# A helical minibinder against a PaaI family thioesterase

The target is a bacterial thioesterase of the PaaI family, a group of enzymes with the hotdog fold. The site lay on its strands, at Thr100 to Glu103, Met132 and Met155 to Pro158, and on the adjoining loops, at Arg130, Arg131, Ala159 and Pro160.

Target sequence: MDGASERTYGVVSPGDAAGKTGLEVLQGIIDARLPAPPIARTLSFALREAEHGRAVFAGTPTFDSYNPLGTVHGGWTATLLDSALACAVHSTLAAGEGYTTMEFKVNCVRPITEATGELVCEGRIIHRGRRMATSEASLRDADGTLYAHGTETCMIFPAP

Starting binder sequence: NKYKEELEEIIEELEELIEEMDDEEHKEFFRELIEMAEEALDDEDNAEAFIYAARKVIEVYRQ

In silico complex, binder last:
Amino acid sequence: MDGASERTYGVVSPGDAAGKTGLEVLQGIIDARLPAPPIARTLSFALREAEHGRAVFAGTPTFDSYNPLGTVHGGWTATLLDSALACAVHSTLAAGEGYTTMEFKVNCVRPITEATGELVCEGRIIHRGRRMATSEASLRDADGTLYAHGTETCMIFPAP
Amino acid sequence: NKYKEELEEIIEELEELIEEMDDEEHKEFFRELIEMAEEALDDEDNAEAFIYAARKVIEVYRQ
């Protein structure tokens, strides 16, 4: 076995999350100590960075992500934005806190194709209250060109 | 309010869960949810998103 952990995909168990802040869980995913979300394998994107109030995903869409009209499906874009939006909130959770999405909105502003290449989605907290959090995210290529952006509102609750 | 029945069901379910709880922090959170549900009865603009989130929380607590 080489010196690096092989990345797995799955659900982070309650036992593996116990006693950890949200940021510790996200860093565990980044470092392959915890499983990456299965949707990231399916849609060819990954969590790359996390810090308190911020999360960065990157992905390169494939032809399998196309709509029938010849561009990357808005659903691929929406899923990548939702991931960054939600993980920005996740990064602010204390140990013993959970969260759930209430709503999110995505605006697609530029079509994406395979020729676009790698896209980076950066999510950031707008506001983190006791029970509610809002976040924003943008999806950009290496030149900084904006392809999409969105916002999300989450409810924060004590884990049972 | 077109969500009235759903919100009233959620309030009843939250009240039942509070009666079964021992943890005061969890009880206080559920009381906060009831207050939010009652506010949504008077303002349907955000009721659907609240209903989704409240149902997810209830599901988490019943596992």

All structures and binding effects described here were predicted by computation, and none was measured in a laboratory.

The 63-residue binder met the target with its second and third helices. From helix 2, His26 and Phe29 lay against the target's C-terminal stretch, Glu32 paired with the arginines, and Leu33 touched Met155. Helix 3 ran across the strands from Ala49 to Tyr61. Each design below was made from the best design so far and compared with it, and every mutation was in the binder.

## The two contacting helices

The first design combined Glu32Leu with Ala49Lys and was a much poorer predicted binder. Glu32 had formed salt bridges with the target's Arg130 and Arg131, while Ala49 had rested on Met102 and Glu103. The mutant could not be placed on the target with confidence. Removing the acid or crowding a small residue's place could each have been responsible.

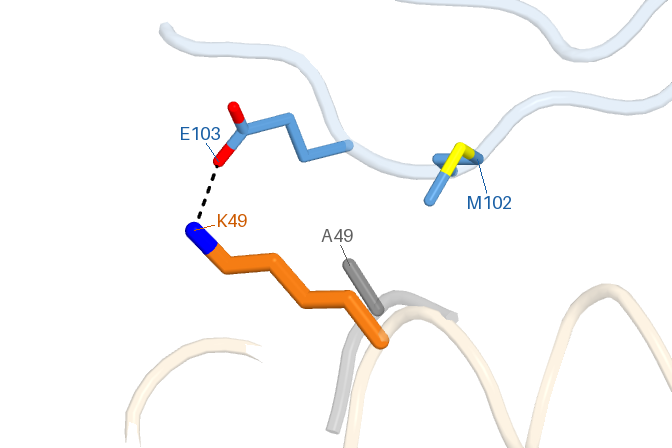
Ala49Lys beside the target's Met102 and Glu103, with the old side chain in gray, the new one in orange and target residues in blue. In every panel, a dashed line is a polar contact in that particular model; the text follows the consensus of the predictions, so the two can differ.

Glu25Ala, on helix 2, was predicted to be harmful. The glutamate had only grazed the target's Pro158, alanine made no lasting contact, and the binder's Lys56 came away from Thr100. Such small changes explained little, although the lost negative charge may have mattered near an arginine-bearing site.

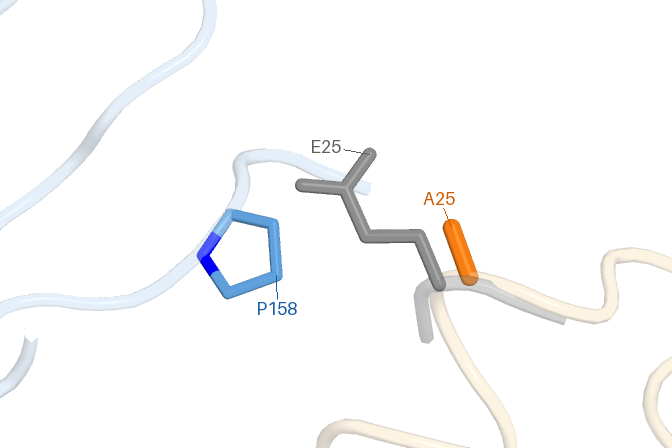
Glu25Ala with the target's Pro158.

With Tyr61Trp, at the end of helix 3, the modelled interface deteriorated. Tryptophan kept the tyrosine's hydrogen bond to the backbone of the target's Pro158 and extended its packing from Pro160 to Pro158 and Ala159. The binder's Glu32 also settled against Arg131, but His26 lost Pro160. The larger ring may have gained its contacts at that neighbor's expense.

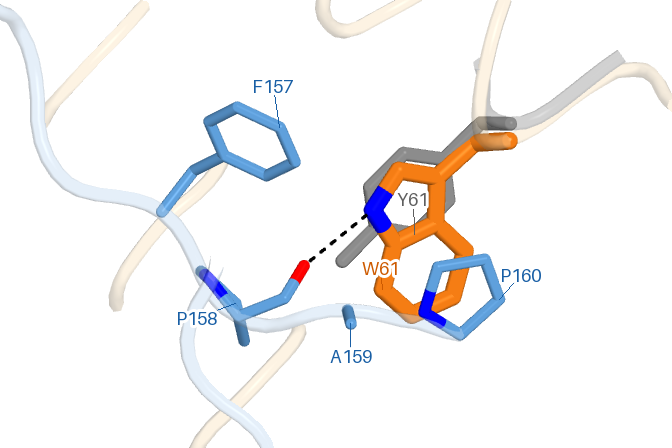
Tyr61Trp with the target's Phe157, Pro158, Ala159 and Pro160.

Ala54Ser and Val60Leu together brought a predicted gain, and this became the best design so far. Ser54 brushed the target's Met155, where alanine had made no steady contact. Leu60 lay on Phe157, whereas valine had touched both Phe157 and Pro160, and the binder's Tyr52 and Lys56 left Thr101 and Thr100. Leucine may have fitted the aromatic ring better, but neither mutation was tested alone.

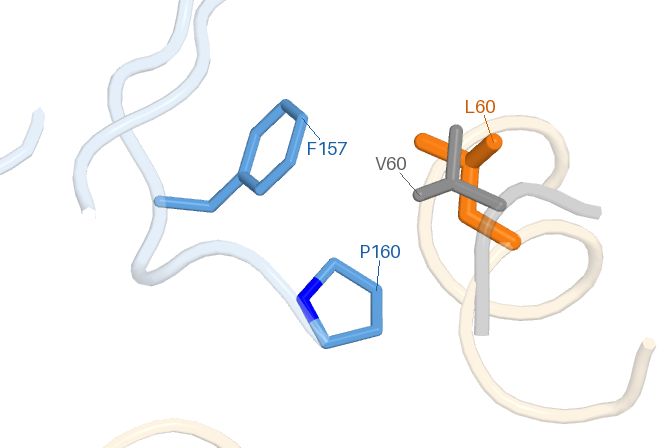
Val60Leu with the target's Phe157 and Pro160.

## Helix 2 and the binder's outer surface

Reversing two charges with Glu25Arg and Glu28Lys gave a poorer predicted binder. Glu25, which by now rested on the target's Pro158, gave way to an arginine that only skimmed Pro158 and Ala159. Lys28 lost the glutamate's faint contact with Arg130. Positive charges were plausibly unwelcome so near the target's arginines.

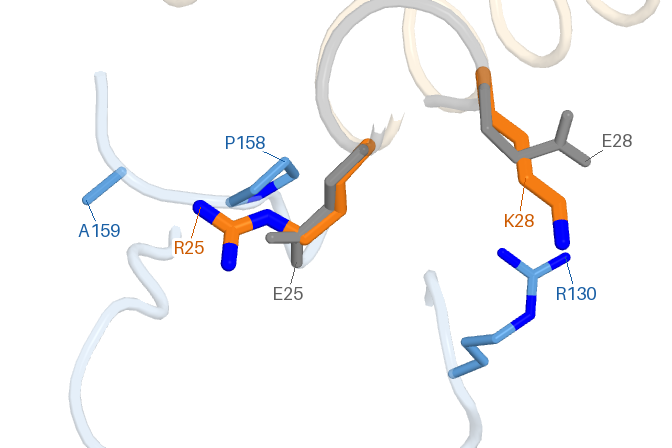
Glu25Arg and Glu28Lys with the target's Arg130, Pro158 and Ala159.

Pairing Phe29Gln with Glu32Asp led to a predicted loss. Phe29 had spanned the target's Arg131, Phe157 and Pro158, but glutamine reached only Pro158. Asp32 kept the salt bridge to Arg130 and merely lay against Arg131. The binder's Phe30 and Met36 picked up Pro158 and Arg131, while His26 lost both Pro160 and its hydrogen bond to the Ala159 backbone. Removal of the broad nonpolar ring was a likely cause, though this design could not separate the two mutations.

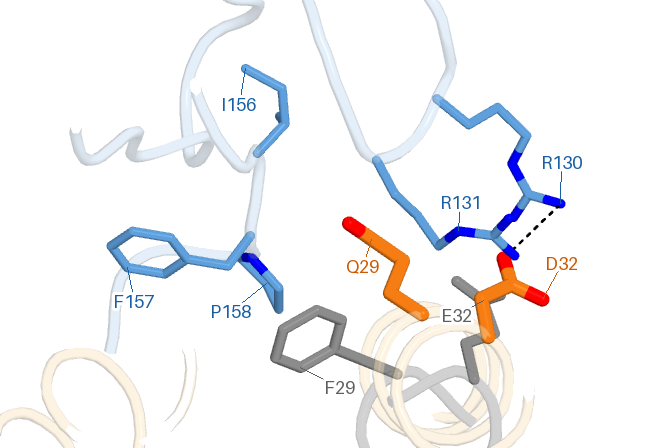
Phe29Gln and Glu32Asp with the target's Arg130, Arg131 and Ile156 to Pro158.

The modelled interface deteriorated sharply with Glu25Asn and Leu33Trp. Asn25 let go of the target's Pro158. Trp33 added Phe157 to the leucine's contact with Met155, and the binder's Met36 also reached Met155. However, Ala53 lost that methionine, and His26 parted from Ala159 and Pro160. The bulky indole may have wedged the helices out of position, compounding the change at 25.

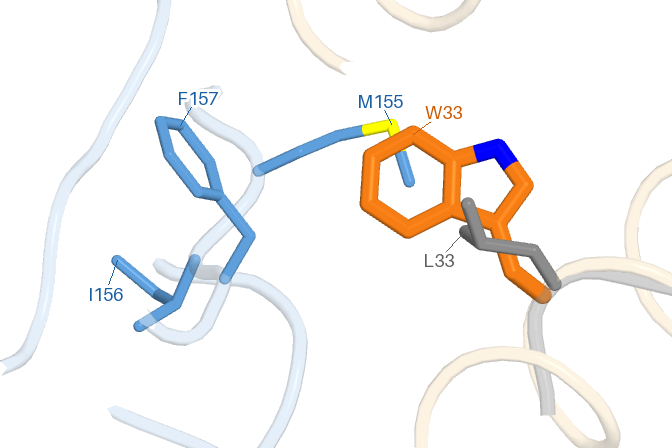
Leu33Trp with the target's Met155, Ile156 and Phe157.

Glu9Gln was predicted to be harmless but no improvement, and it was not kept. Neither side chain at this helix 1 position had a steady contact with the target, so the charge there apparently mattered little.

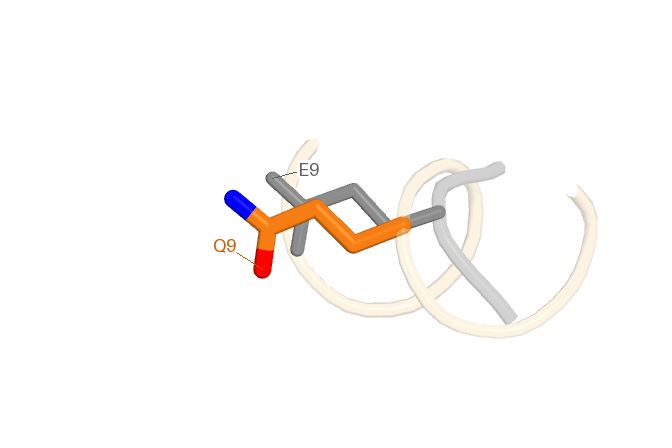
Glu9Gln, with no target residue near enough to be drawn.

## The target's methionines and arginine loop

The design carrying Ala49Leu was a poorer predicted binder. Leucine lay on the target's Met102 and Glu103, just as alanine had. Added bulk with no new partner suggested that helix 3 approached the strand too closely here for a large side chain.

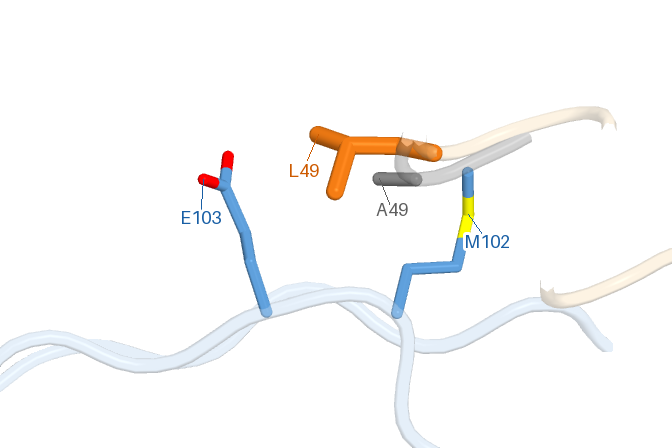
Ala49Leu with the target's Met102 and Glu103.

Glu32Trp with Ser54Ile was predicted to be harmful. Tryptophan gave up the salt bridges and spread over the target's Arg131, Met132 and Met155, while Ile54 lost the serine's light touch on Met155. Elsewhere, the binder's Glu28 paired with Arg130 and Phe50 reached Met102. The wider nonpolar contact apparently did not repay the lost charge pairing, although Ile54 may have shared the cost.

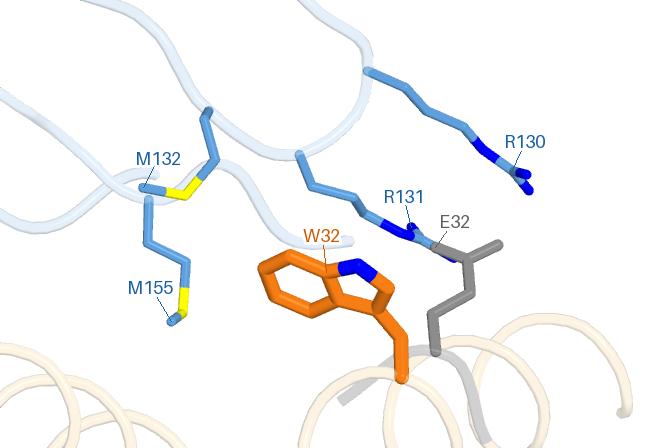
Glu32Trp with the target's Arg130, Arg131, Met132 and Met155.

A large predicted loss followed Glu32Leu and Phe50Asn. The mutations removed the acid facing the target's arginines and the aromatic ring lying on Met155, and no reliable bound arrangement emerged. Both designs containing Leu32 had ended this way, which cast suspicion on it, but each had carried another mutation.

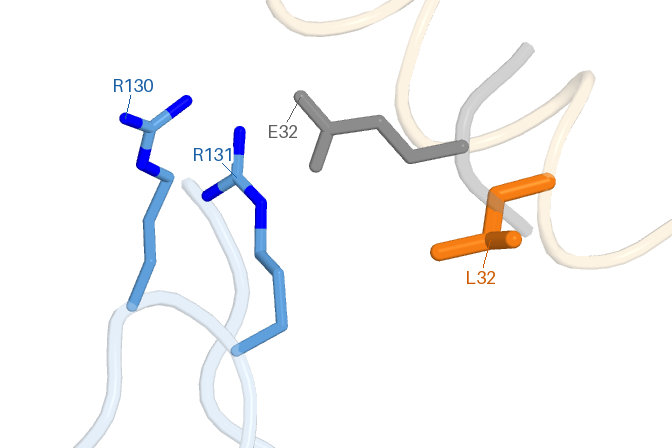
Glu32Leu with the target's Arg130 and Arg131.

Glu25Pro made for a poorer predicted binder. The position lost its contact with the target's Pro158, and neighboring His26 slipped off Pro160. Proline restricts the backbone, but like the other replacements here it also removed the negative charge and the long side chain's packing, which offered a shared explanation.

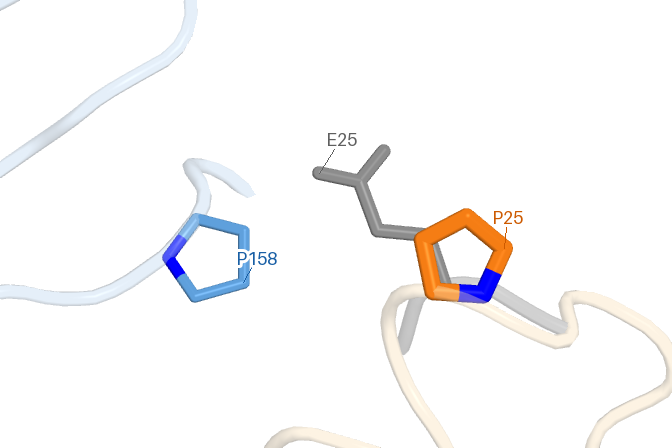
Glu25Pro with the target's Pro158.

Glu28Asn together with Phe29Tyr was predicted to be very harmful. Asn28 lost the weak contact with the target's Arg130. Tyr29 hydrogen-bonded to the Ile156 backbone and lay on Ile156, Phe157 and Pro158, but left Arg131, while the binder's His26 again lost Ala159 and Pro160. Satisfying the new hydroxyl may have shifted helix 2, though the missing acid could also have contributed.

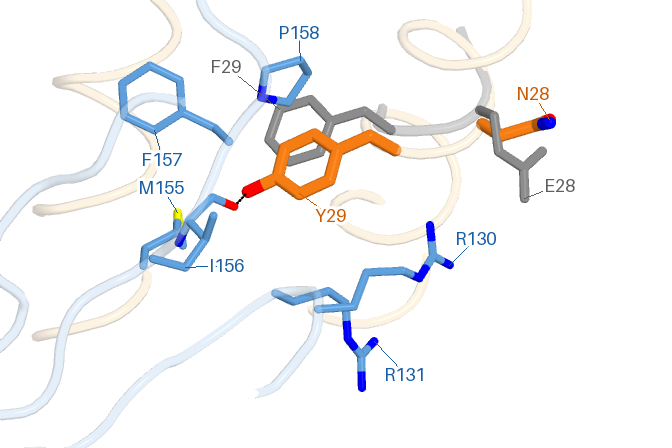
Phe29Tyr and Glu28Asn with the target's Arg130, Arg131 and Met155 to Pro158.

With Glu32Asp alone, the modelled interface improved, and the mutation was carried forward. Aspartate kept the salt bridges to the target's Arg130 and Arg131 and also nestled against Arg131. The binder's Glu28 gained a salt bridge to Arg130, and Lys56 returned to Thr100. The shorter acid probably drew the loop and helix 2 closer together. This result also pointed to Phe29Gln as the liability in their earlier pairing.

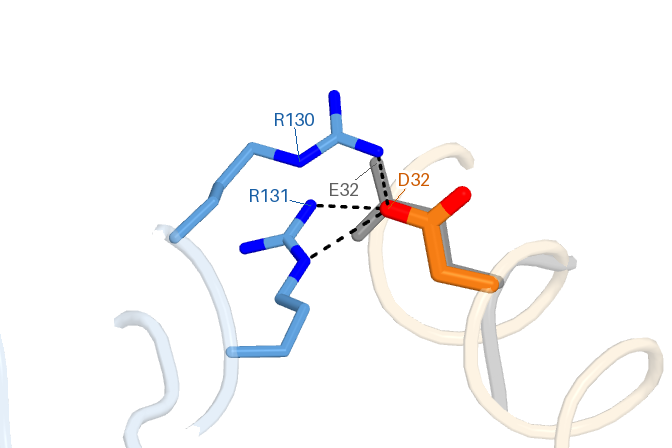
Glu32Asp with the target's Arg130 and Arg131.

## The strand surface and its rim

Ala53Val and Leu60Glu produced a far poorer predicted binder. Valine added the target's Met102 to the alanine's contact with Met155, but Glu60 only grazed Phe157 and Pro160, and the binder's Lys56 lost Thr100. A carboxylate was probably ill suited to covering an aromatic ring, and the branched valine may also have crowded the strands.

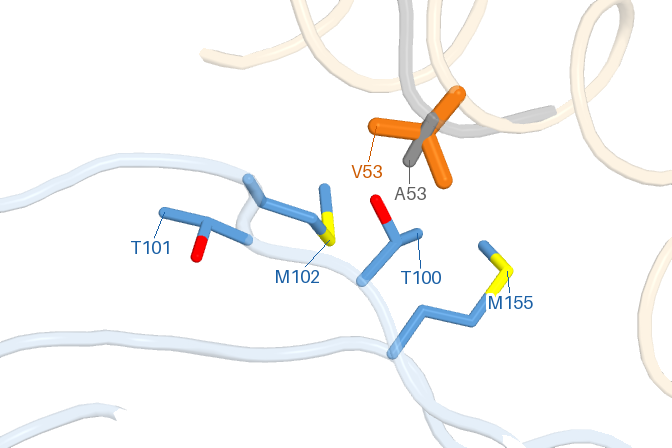
Ala53Val with the target's Thr100, Thr101, Met102 and Met155.

Asp32Gln with Leu33Val caused a large predicted loss. Glutamine lay against the target's Arg131 and hydrogen-bonded to it, but could form no salt bridge, and the shorter Val33 fell out of contact with Met155. The binder's Glu25 lost Pro158, His26 its bond to Ala159, and Glu28 its pairing with Arg130. Weakening charged and nonpolar contacts together seemed to loosen much of helix 2.

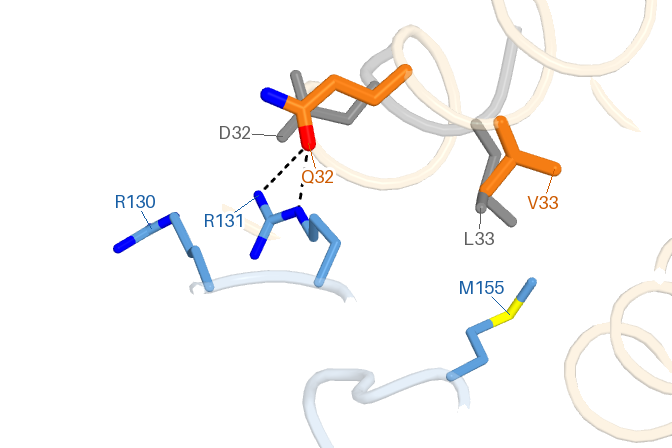
Asp32Gln and Leu33Val with the target's Arg130, Arg131 and Met155.

The modelled interface deteriorated with Asn46Arg and Leu60Phe. In a binder loop, Arg46 turned a glancing contact with the target's Glu103 into a salt bridge, and Phe60 lay on Phe157 as leucine had. These contacts did not account for the outcome. An exposed salt bridge may have been worth little, or the rigid ring may have fitted less well.

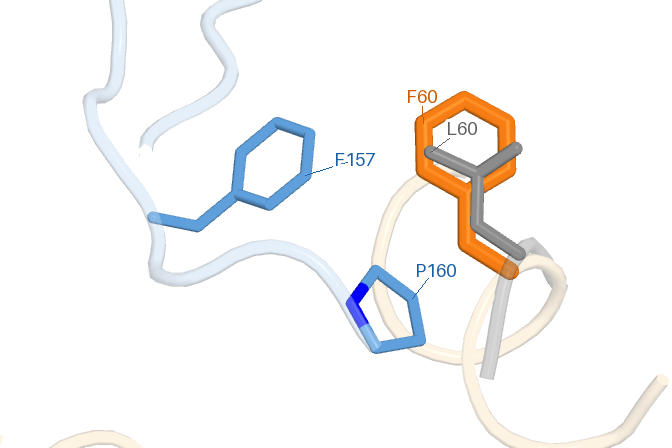
Leu60Phe with the target's Phe157 and Pro160.

Leu14Ser and Glu39Asp were jointly predicted to be helpful, giving a new best design so far. Neither position, on helix 1 and helix 2 respectively, touched the target steadily before or after. The binder's Met36 gained contact with Arg131, while Lys56 lost its packing on Thr100. Any benefit was presumably indirect, perhaps through the way the helices sat together, and could not be assigned to either mutation.

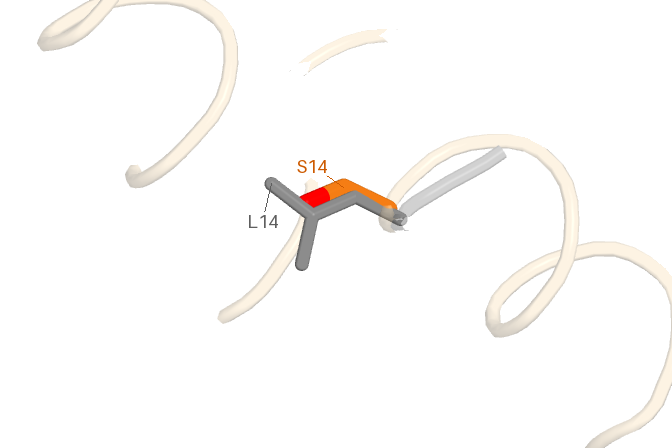
Leu14Ser, with no target residue near enough to be drawn.

Tyr61Leu resulted in a predicted loss. Leucine still lay on the target's Pro160 but could not reproduce the hydrogen bond to the Pro158 backbone. Since tryptophan had kept that bond and also fared worse, the position seemed to need both a donor and a ring of suitable size.

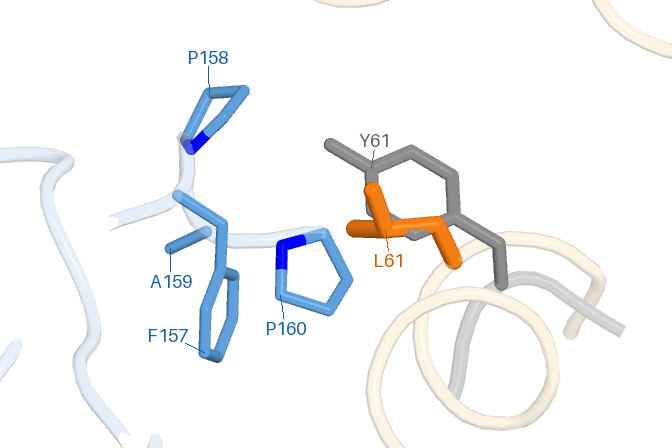
Tyr61Leu with the target's Phe157, Pro158, Ala159 and Pro160.

## What the target wants from a binder

The best design overall carried Leu14Ser, Glu32Asp, Glu39Asp, Ala54Ser and Val60Leu. It was a far better predicted binder than the starting design, and its interface was modelled with confidence.

Final binder sequence: NKYKEELEEIIEESEELIEEMDDEEHKEFFRDLIEMAEDALDDEDNAEAFIYASRKVIELYRQ

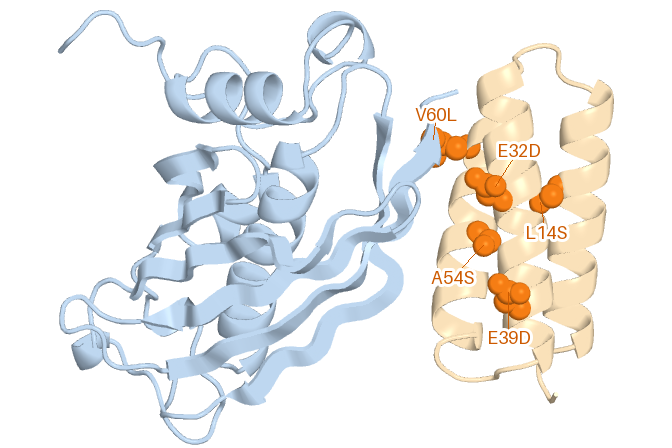
The whole final complex, with the target in pale blue, the binder in pale orange and the side chains that differ from the start as orange spheres.

The predictions favored acids toward the target's Arg130 and Arg131. The clearest case was the binder's position 32, where aspartate outperformed glutamate and every design with an uncharged residue lost ground. Glu28 supported that pairing, and Glu25, beside the target's Pro158, was preferred to every replacement tried.

Across the target's Met102, Met155 and Phe157, the predictions favored closely fitted nonpolar side chains: the binder's Phe29, Leu33, Phe50, Val57 and Leu60, with small alanines at 49 and 53. Most of these preferences came from paired mutations, and Val57 was never varied. At the target's C-terminal stretch, the favored design kept backbone hydrogen bonds from the binder's His26 to Ala159 and Tyr61 to Pro158, with both rings against Pro160.

The predictions argued against positive charges near the arginines, polar replacements on the nonpolar patch, and extra bulk at binder positions 33, 49 and 61. They favored keeping this fit intact over adding contacts that displaced neighbors such as His26.